Mutations at the interface of an antibody Fv with a bacterial transcriptional regulator

The target is a DNA-binding transcriptional regulator from Enterobacteriaceae, possibly a single domain of it.

Target sequence: MQLIGHNSYEQIRATLLSMIDWNEELRSRIGVMNYIHQRTRISRSVVAEVLAALRKGGYIEMNKGKLVAINRLPSEY

Starting Fv, numbered sequentially along its heavy (H:) and light (L:) chains: VH: EVKLLESGGGLVQPGGSLKLSCAASGFTFSKSSMNWVRQAPGKGLEWIGEIFRGNDVTNYTPSLKDKFIISRDNAKNTLYLQMIKVRSEDTALYYCVRAKNYYYPFGSWGQGTLVTVSA VL: QAVVTQESALTTSPGETVTLTCRSSTGAVSEGQGANWVQEKPDHLFTGLIGGTSKRVPGVPARFSGSLIGDKAALTITGAQTEDEAIYFCALDYSHHWVFGGGTKLTVL

A model of the two together, with the target as the first chain:
């Protein structure tokens, strides 16, 4: 398990927010983990850990690796 | 057209309980997060709490956490606010507020239902 | 609990530019606090104007804009109109709850 720095969470958060502006068709086709990894260069294991925590808290919803909804994104991890 | 209709307000004595309802139409209720906001006479707005779409997670203004319970019934397109042991300072118009998306938590407002707490 | 502070009242004239501010007791307002602006007209008619600090709700006139100015969130009305006379509330997100400011009564004379 890797430690999650403030800067890493902030970049993942900003990337998730940028996806809100996509139409639903595009969001349904792009894997969230891969997209965040490619855009931020943050390791897949760190991205997966953050996404899992956000899903567990109900902050985001995902289906088959795709982003369905963002309910709330805390400003700090 | 989004419509939110609050009901269940009225006179209640201090220490009493009251359950407010909000009937929703014009959107997919189960896909919208919802809020309760109140406005005491001659005062500003106070956010009471929210309930998320999809998972029914609730959050409350910390000082109000033990005074209110927010719930929803997606089959009936209805949002609820349970008020517990009301006090005179709970006298207010209570608004049902629909979040349009992440950016607009306060996108659509109902007309409010008046709760008056009087001995 | 955090306190959100707004000017209690401002006066402007038709055609003028006016800026309303929204201050957090916890420090500088950040983009992540997602400042929202809501207009109240008589009788208790509430309309969302701005969310996410600067995103105009669809249908809201372009003269309304949101931003961060210094340590505060701001609502700017460029070319105020008489129908803009209203009470304006801001709300800031404190991660798990929203806090509304006290509201600014805008008079347009």
């Amino acid at each position: 398990m890797q430690l999650i720095g403030h800067n890493s969470y902030e970049q993942i958060r900003a990337t998730l927010l940028s996806m809100i502006d996509w139409n639903e068709e595009l969001r349904s086709r792009i894997g969230v983990m891969n997209y965040i990894h490619q855009r931020t260069r943050i390791s897949r294991s760190v991205v997966a850990e953050v996404l899992a925590a956000l899903r567990k808290g109900g902050y985001i919803e995902m289906n088959k690796g795709k982003l369905v909804a963002i309910n709330r994104l805390p400003s700090e991890y | 057209e989004v419509k939110l209709l609050e009901s269940g307000g009225g006179l209640v004595q201090p220490g009493g309980s009251l359950k407010l309802s909000c009937a929703a139409s014009g959107f997919t209720f189960s896909k919208s997060s919802m809020n309760w906001v109140r406005q005491a006479p001659g005062k500003g707005l106070e956010w009471i709490g929210e309930i998320f779409r999809g998972n029914d997670v609730t959050n409350y203004t910390p000082s109000l956490k033990d005074k209110f319970i927010i719930s929803r019934d997606n089959a009936k397109n209805t949002l609820y606010l349970q008020m517990i042991k009301v006090r005179s300072e709970d006298t207010a118009l209570y608004y049902c507020v629909r979040a349009k998306n992440y950016y607009y938590p306060f996108g659509s407002w109902g007309q409010g239902t008046l709760v008056t707490v009087s001995a | 609990q955090a306190v959100v502070t707004q000017e209690s009242a401002l006066t402007t004239s038709p055609g003028e530019t006016v800026t309303l501010t929204c201050r957090s007791s916890t420090g500088a307002v950040s983009e992540g606090q997602g400042a929202n602006w809501v207009q109240e007209k008589p009788d208790h008619l509430f309309t969302g104007l701005i969310g996410g600090t600067s995103k105009r709700v669809p249908g809201v006139p372009a003269r309304f804009s949101g931003s961060l100015i210094g340590d505060k969130a701001a609502l700017t009305i460029t070319g105020a109109q008489t129908e803009d006379e209203a009470i304006y509330f801001c709300a800031l997100d404190y991660s798990h709850h929203w806090v509304f400011g006290g509201g600014t009564k805008l008079t347009v004379l």

All structures and binding effects are computed rather than measured, and may be mistaken.

1. The first variant is H:p.Glu50Gly/H:p.Phe52Trp/H:p.Arg53Glu, in CDR-H2. Among the target's residues (unprefixed throughout), H:Glu50 pairs with Arg72, H:Phe52 lies against Asn71 and Arg72, and H:Arg53 pairs with Glu61 and touches Ala69. Checked in silico, the variant looks like a large downgrade, so the starting design remains the reference. No reliable pose emerges. Removing both salt bridges and placing an acid near Glu61 is a plausible cause.

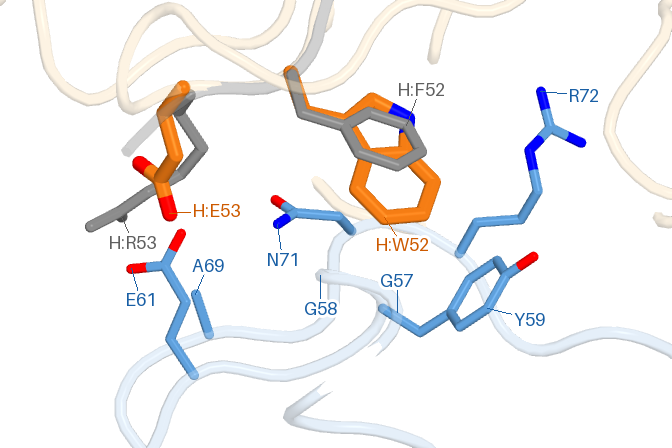
H:p.Phe52Trp/H:p.Arg53Glu laid onto the starting pose near Glu61, Asn71 and Arg72, with old side chains gray, new ones orange and target residues blue. These views use one predicted model apiece and draw its polar contacts as dashes; the text follows the consensus of the predictions, so the two can differ.

2. In H:p.Phe52Trp/H:p.Val57Ile/L:p.Gly32Leu, the phenylalanine covers Asn71 and Arg72, the valine grazes Gly57, and the glycine backbone hydrogen-bonds to Arg13. Relative to the reference, these mutations make the predicted interaction stronger, and all are carried forward. H:Trp52 additionally reaches Gly58 and Tyr59, H:Ile57 brushes Gly57 and Gly58, and L:Leu32 rests on Arg13 and Ser75. Elsewhere, H:Ser33 bonds to Asn71 and L:Lys55 pairs with Asp21. More buried surface may explain the shared gain.

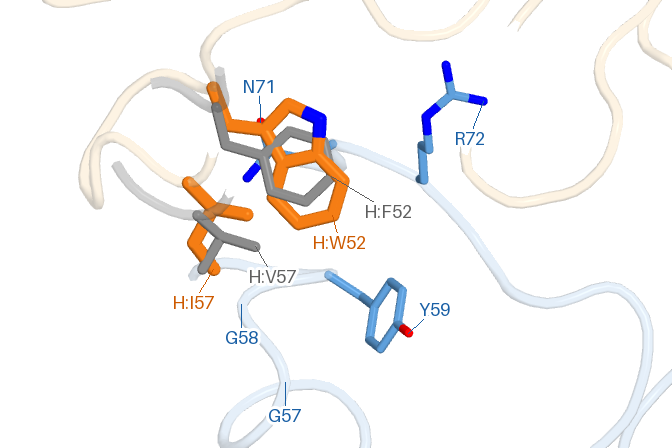
H:p.Phe52Trp/H:p.Val57Ile beside Gly57, Gly58, Tyr59, Asn71 and Arg72.

3. H:p.Gly54Lys/L:p.Leu32Glu replaces a glycine at the edge of Glu61 and the leucine on Arg13 and Ser75. The pair merits attention because it is predicted to impair binding, and the reference stands. H:Lys54 and H:Arg53 lie against Glu61, while L:Glu32 hardly reaches the leucine's partners. Neither new charge forms a salt bridge, so apparently little offsets the lost packing.

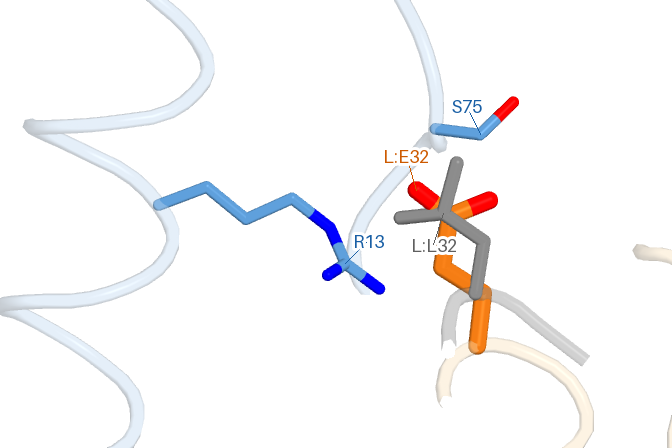
L:p.Leu32Glu beside Arg13 and Ser75.

4. L:p.Asp93Gln alters a CDR-L3 aspartate that forms a salt bridge with Arg72. The variant's modelled interaction loses strength against the reference, and it is set aside. Glutamine hydrogen-bonds to Arg72, but the L:Ser95 backbone releases that residue. In these surroundings, the neutral amide seems not to repay the contacts given up.

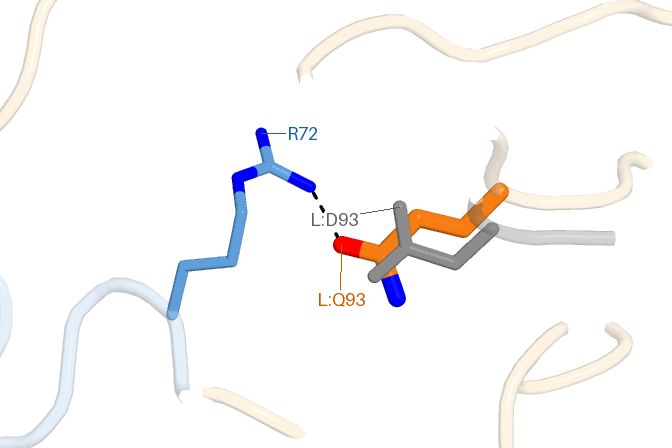
L:p.Asp93Gln beside Arg72.

5. L:p.Leu32Asn/L:p.Ser95Asn changes the leucine on Arg13 and Ser75 and the serine whose backbone bonds to Arg72. Tested computationally, it looks about even with the reference, which is retained. L:Asn32 hydrogen-bonds to Arg13, L:Asn95 has no stable partner, and L:His96 and L:Trp98 settle against Arg72. Gains and losses may cancel.

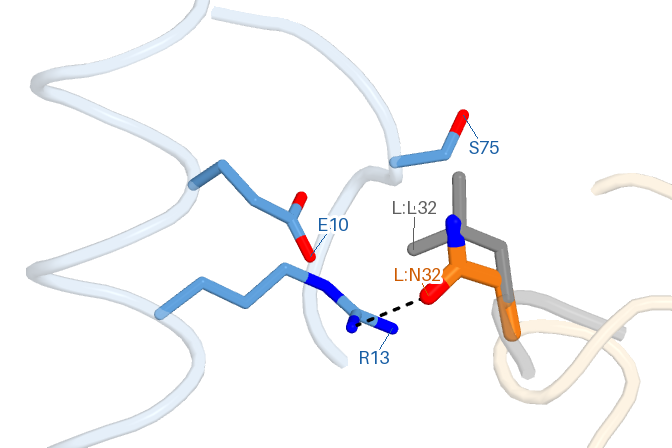
L:p.Leu32Asn near Glu10, Arg13 and Ser75.

6. H:p.Trp52Thr/H:p.Asn55Gln/L:p.Leu32Asp replaces the ring covering Gly58, Tyr59, Asn71 and Arg72, the amide bonded to the Gly58 backbone, and the leucine on Arg13 and Ser75. Compared with the reference, predicted binding is much weaker, and the mutations are dropped. The Fv cannot be placed with confidence. Threonine is probably too small to stand in for the ring, although any of the three changes could contribute.

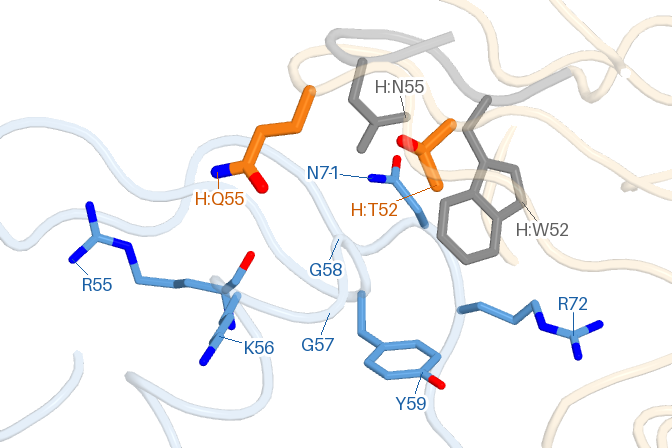
H:p.Trp52Thr/H:p.Asn55Gln near Gly58, Tyr59, Asn71 and Arg72.

7. L:p.His97Lys concerns a histidine only marginally in contact with Arg72. It is informative because it leaves predicted binding essentially unmoved, and the reference is kept. Lysine finds no lasting contact. L:His96 and L:Trp98 gain packing on Arg72, while L:Ser95 loses its backbone bond there. Position 97 appears peripheral.

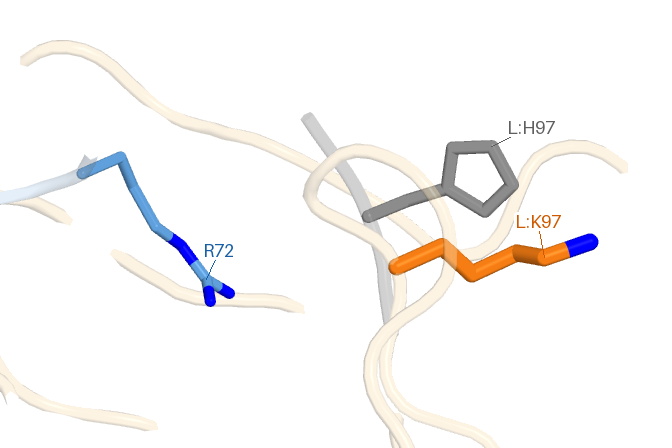
L:p.His97Lys near Arg72.

8. In H:p.Trp52Tyr/H:p.Tyr102Leu/H:p.Tyr103Asn, the tryptophan spans Gly58, Tyr59, Asn71 and Arg72. In CDR-H3, H:Tyr102 bonds to Arg13 and contacts Leu17, Ile70 and Arg72, while H:Tyr103 bonds to the Leu17 backbone and rests on Ile20. The computed interaction loses much of the reference's strength, and the variant is discarded. No dependable pose is found, perhaps because two rings are withdrawn from a largely hydrophobic patch.

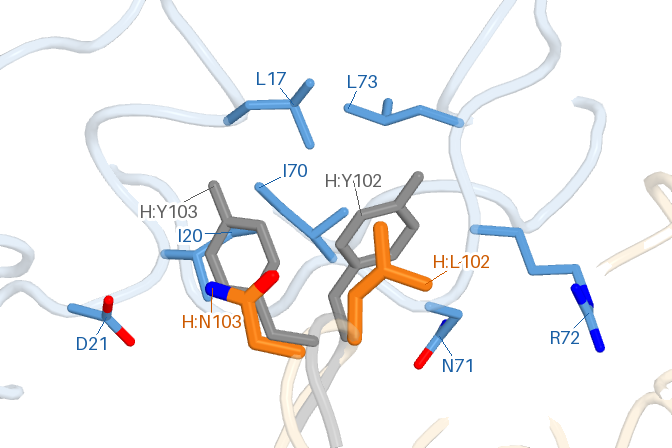
H:p.Tyr102Leu/H:p.Tyr103Asn near Leu17, Ile20, Ile70 and Arg72.

9. H:p.Arg53Val/L:p.Ser95Tyr exchanges the arginine that pairs with Glu61 and touches Ala69, and the serine bonded through its backbone to Arg72. In silico this looks like a downgrade, leaving the reference unchanged. H:Val53 keeps Ala69 and makes a backbone bond to Asn71, but L:Tyr95 engages nothing consistently. New contacts arise (H:Lys31 with Glu24, H:Asn55 with Glu61, H:Asn101 with Ile20). They apparently fail to offset the losses, which include the H:Arg53 salt bridge, H:Tyr103 with Leu17, and L:Lys55 with Asp21.

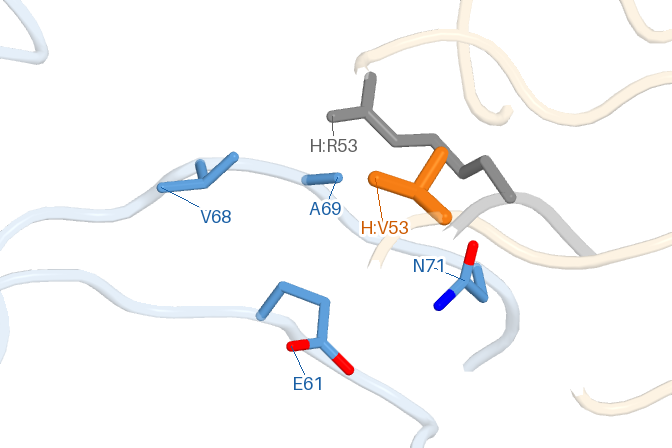
H:p.Arg53Val near Glu61, Ala69 and Asn71.

10. H:p.Trp52Tyr alone changes the ring over Gly58, Tyr59, Asn71 and Arg72. Relative to the reference, it weakens the predicted interaction and is not adopted. Tyrosine retains only Gly58 and Asn71, and the links of H:Tyr103 to the Leu17 backbone and L:Lys55 to Asp21 disappear. Its hydroxyl may be awkward to accommodate here, shifting the Fv.

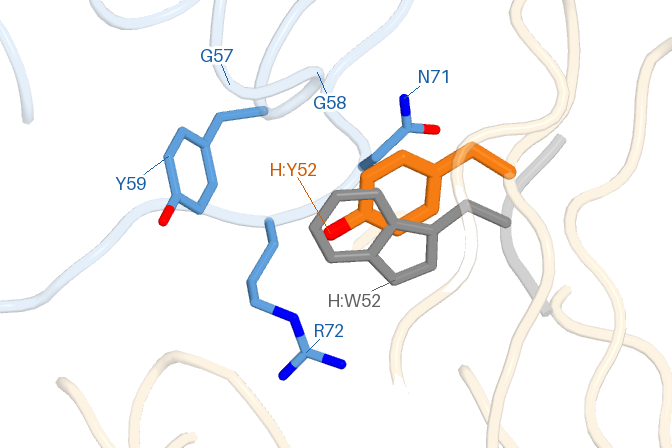
H:p.Trp52Tyr beside Gly58, Tyr59, Asn71 and Arg72.

11. H:p.Tyr103Trp/L:p.Ser95Gly replaces the tyrosine on Ile20 and the Leu17 backbone, and the serine whose backbone holds Arg72. The pair is notable because it improves predicted binding, and it becomes the reference. H:Trp103 covers Leu17, Ile20 and Asp21 and hydrogen-bonds to Asp21. L:Gly95 preserves the Arg72 bond, which needs no side chain. The broad indole, with its NH donor, plausibly suits this helix, though its effect is not isolated.

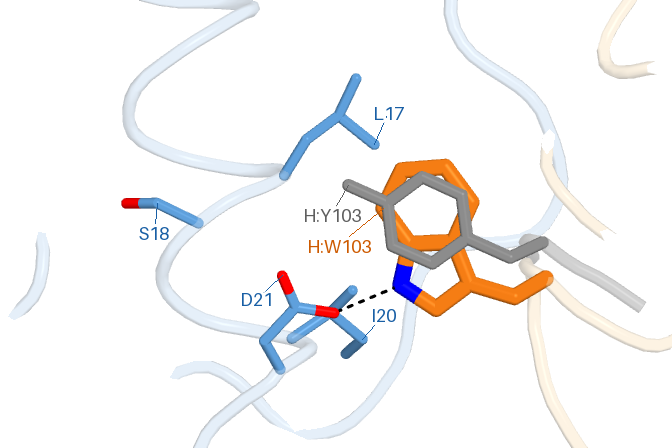
H:p.Tyr103Trp beside Leu17, Ile20 and Asp21.

12. In H:p.Asn55Asp/L:p.Leu32Phe/L:p.Gly95Gln, the asparagine bonds to the Gly58 backbone, the leucine now only skims Arg13 and Ser75, and the glycine backbone bonds to Arg72. The modelled interaction falls below that of the reference, which stays. L:Phe32 presses on Arg13 and Ser75, L:Gln95 keeps Arg72 and adds a bond to Ser75, and H:Tyr102 bonds to Arg13. H:Asp55, however, disengages. Unlike asparagine, aspartate cannot donate a hydrogen bond to a backbone carbonyl, which may outweigh those additions.

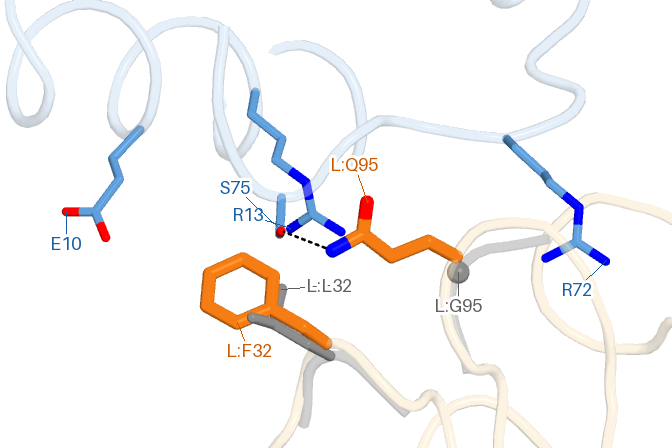
L:p.Leu32Phe/L:p.Gly95Gln near Arg13, Arg72 and Ser75.

13. H:p.Trp103Tyr/L:p.Asp93Leu changes the tryptophan on Leu17, Ile20 and Asp21 and the aspartate paired with Arg72. By computation it appears a poorer binder, and is not carried forward. H:Tyr103 scarcely reaches those helix residues, L:Leu93 merely leans on Arg72, and L:Gly95 loses its bond to that arginine. Reduced packing and lost polar contacts could both matter.

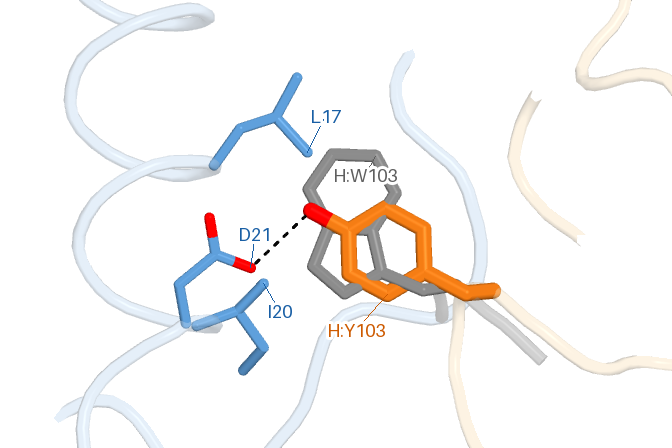
H:p.Trp103Tyr beside Leu17, Ile20 and Asp21.

14. L:p.Asp93Ser changes only the aspartate paired with Arg72. Measured against the reference in the model, the interaction is weaker, so aspartate stays. Serine hydrogen-bonds to Arg72, and L:His96 moves against it. A short, neutral side chain probably offers too little in exchange for the salt bridge.

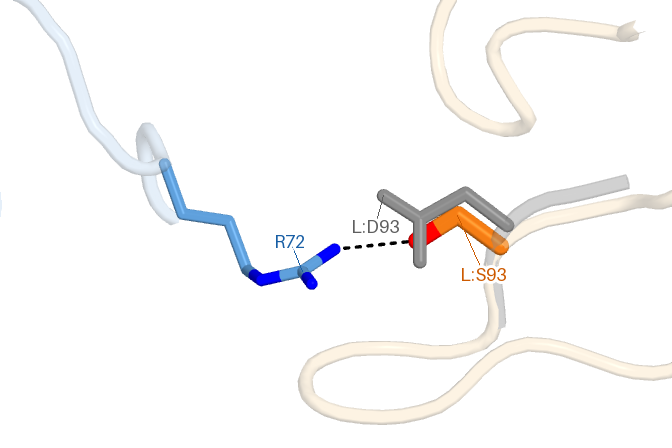
L:p.Asp93Ser beside Arg72.

15. H:p.Tyr102Val/L:p.Lys55Phe replaces the tyrosine on Leu17, Ile70 and Arg72 and the CDR-L2 lysine paired with Asp21. It deserves attention because predicted binding is severely impaired, and the reference is retained. H:Val102 holds Leu17 and Ile70 but not Arg72, which L:Gly95 also releases. L:Phe55 only grazes Asp21, although L:Leu32 closes on Arg13. The shorter reach of valine and the missing salt bridge are both likely contributors.

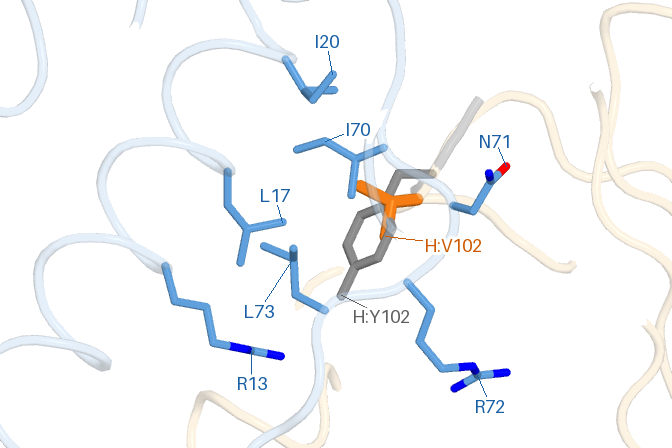
H:p.Tyr102Val near Leu17, Ile70 and Arg72.

16. H:p.Trp52Phe/L:p.Tyr94Ile alters the ring on Gly58, Tyr59, Asn71 and Arg72, together with a tyrosine lacking any stable target contact. The predicted interaction gains strength over the reference, and both mutations are adopted. H:Phe52 keeps the tryptophan's partners, and L:Ile94 brushes Ser75. H:Arg53 bonds to Asn71, H:Asn55 bonds to Glu61, and H:Ile57 settles on Gly57. Meanwhile H:Ser33 leaves Asn71, H:Arg53 leaves Ala69, and H:Trp103 leaves Leu17. The compact nonpolar ring may let CDR-H2 seat better, but neither mutation is isolated.

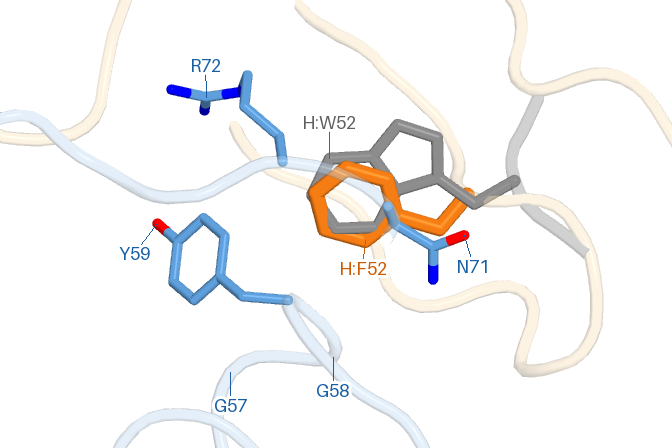
H:p.Trp52Phe beside Gly58, Tyr59, Asn71 and Arg72.

17. In L:p.Leu32Ile/L:p.Asp93Leu, the leucine now contacts Glu10, Arg13 and Ser75. The aspartate pairs with Arg72, touches Pro74 and bonds through its backbone to Ser75. Examined in silico, the variant looks like a step down, and the reference holds. L:Ile32 keeps its packing and adds a backbone bond to Arg13. L:Leu93 lies along Arg72, Pro74 and Ser75, keeping the backbone bond. L:His96 gains packing on Tyr59, while H:Tyr102 loses Leu73. Leucine's inability to hydrogen-bond to Arg72 through its side chain is a likely cost.

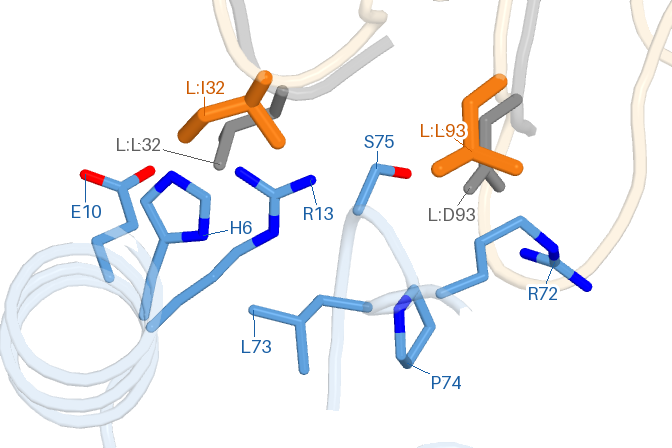
L:p.Asp93Leu/L:p.Leu32Ile near Glu10, Arg13, Arg72, Pro74 and Ser75.

18. L:p.Asp93Gln returns, in a background where the aspartate engages Arg72, Pro74 and Ser75. Relative to the reference, it makes the predicted interaction stronger and is kept. Glutamine hydrogen-bonds to Arg72 and the Leu73 backbone and lies against Arg72 and Pro74, while L:His96 packs on Tyr59. The contrast with variant 4 suggests that the intervening mutations let the longer amide reach additional partners.

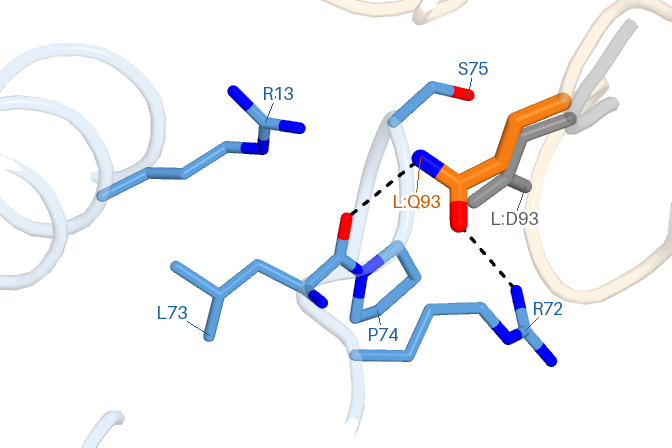
L:p.Asp93Gln beside Arg72, Leu73, Pro74 and Ser75.

Variant 18 is the best design overall, with a confidently modelled interface and far stronger predicted binding than the start. It carries H:p.Val57Ile/H:p.Tyr103Trp/L:p.Gly32Leu/L:p.Asp93Gln/L:p.Tyr94Ile/L:p.Ser95Gly.

Final sequence: VH: EVKLLESGGGLVQPGGSLKLSCAASGFTFSKSSMNWVRQAPGKGLEWIGEIFRGNDITNYTPSLKDKFIISRDNAKNTLYLQMIKVRSEDTALYYCVRAKNYWYPFGSWGQGTLVTVSA VL: QAVVTQESALTTSPGETVTLTCRSSTGAVSELQGANWVQEKPDHLFTGLIGGTSKRVPGVPARFSGSLIGDKAALTITGAQTEDEAIYFCALQIGHHWVFGGGTKLTVL

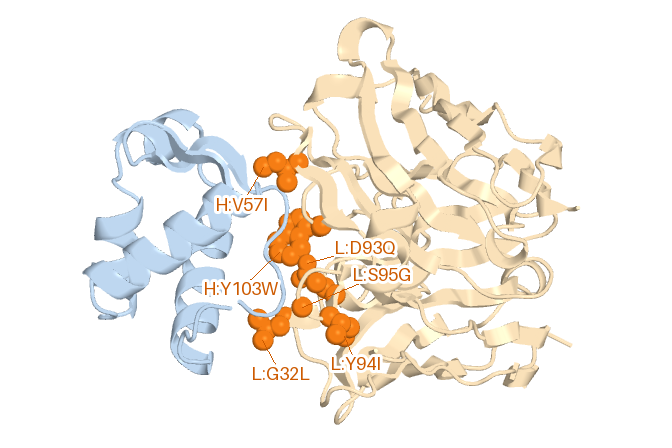
The final complex, with the target pale blue, the binder pale orange and side chains that differ from the start as orange spheres.

The predictions favor a binder that encloses the target's Arg72 with an acid at H:50, rings at H:52, H:102 and L:98, and a hydrogen-bonding side chain at L:93. There, aspartate is preferred to serine or leucine, and glutamine wins only where it also reaches Leu73 and Pro74. Around Gly57 to Glu61, they favor phenylalanine or tryptophan at H:52, arginine at H:53, asparagine at H:55 and isoleucine at H:57.

The Leu17, Ile20 and Ile70 patch suits tyrosine at H:102. Tryptophan at H:103 accompanies a predicted gain, although it is not among the final model's principal contacts. On the light chain, leucine at L:32 covers Glu10, Arg13 and Ser75, glycine suffices for backbone bonds at L:95, and L:His96 engages Tyr59, Pro74 and Tyr77.

The predictions disfavor tyrosine at H:52 and, on the evidence of combined mutations only, small residues at H:52 or H:102, acids at H:55 or L:32, and removal of the salt bridges made by H:Glu50, H:Arg53 or L:Lys55.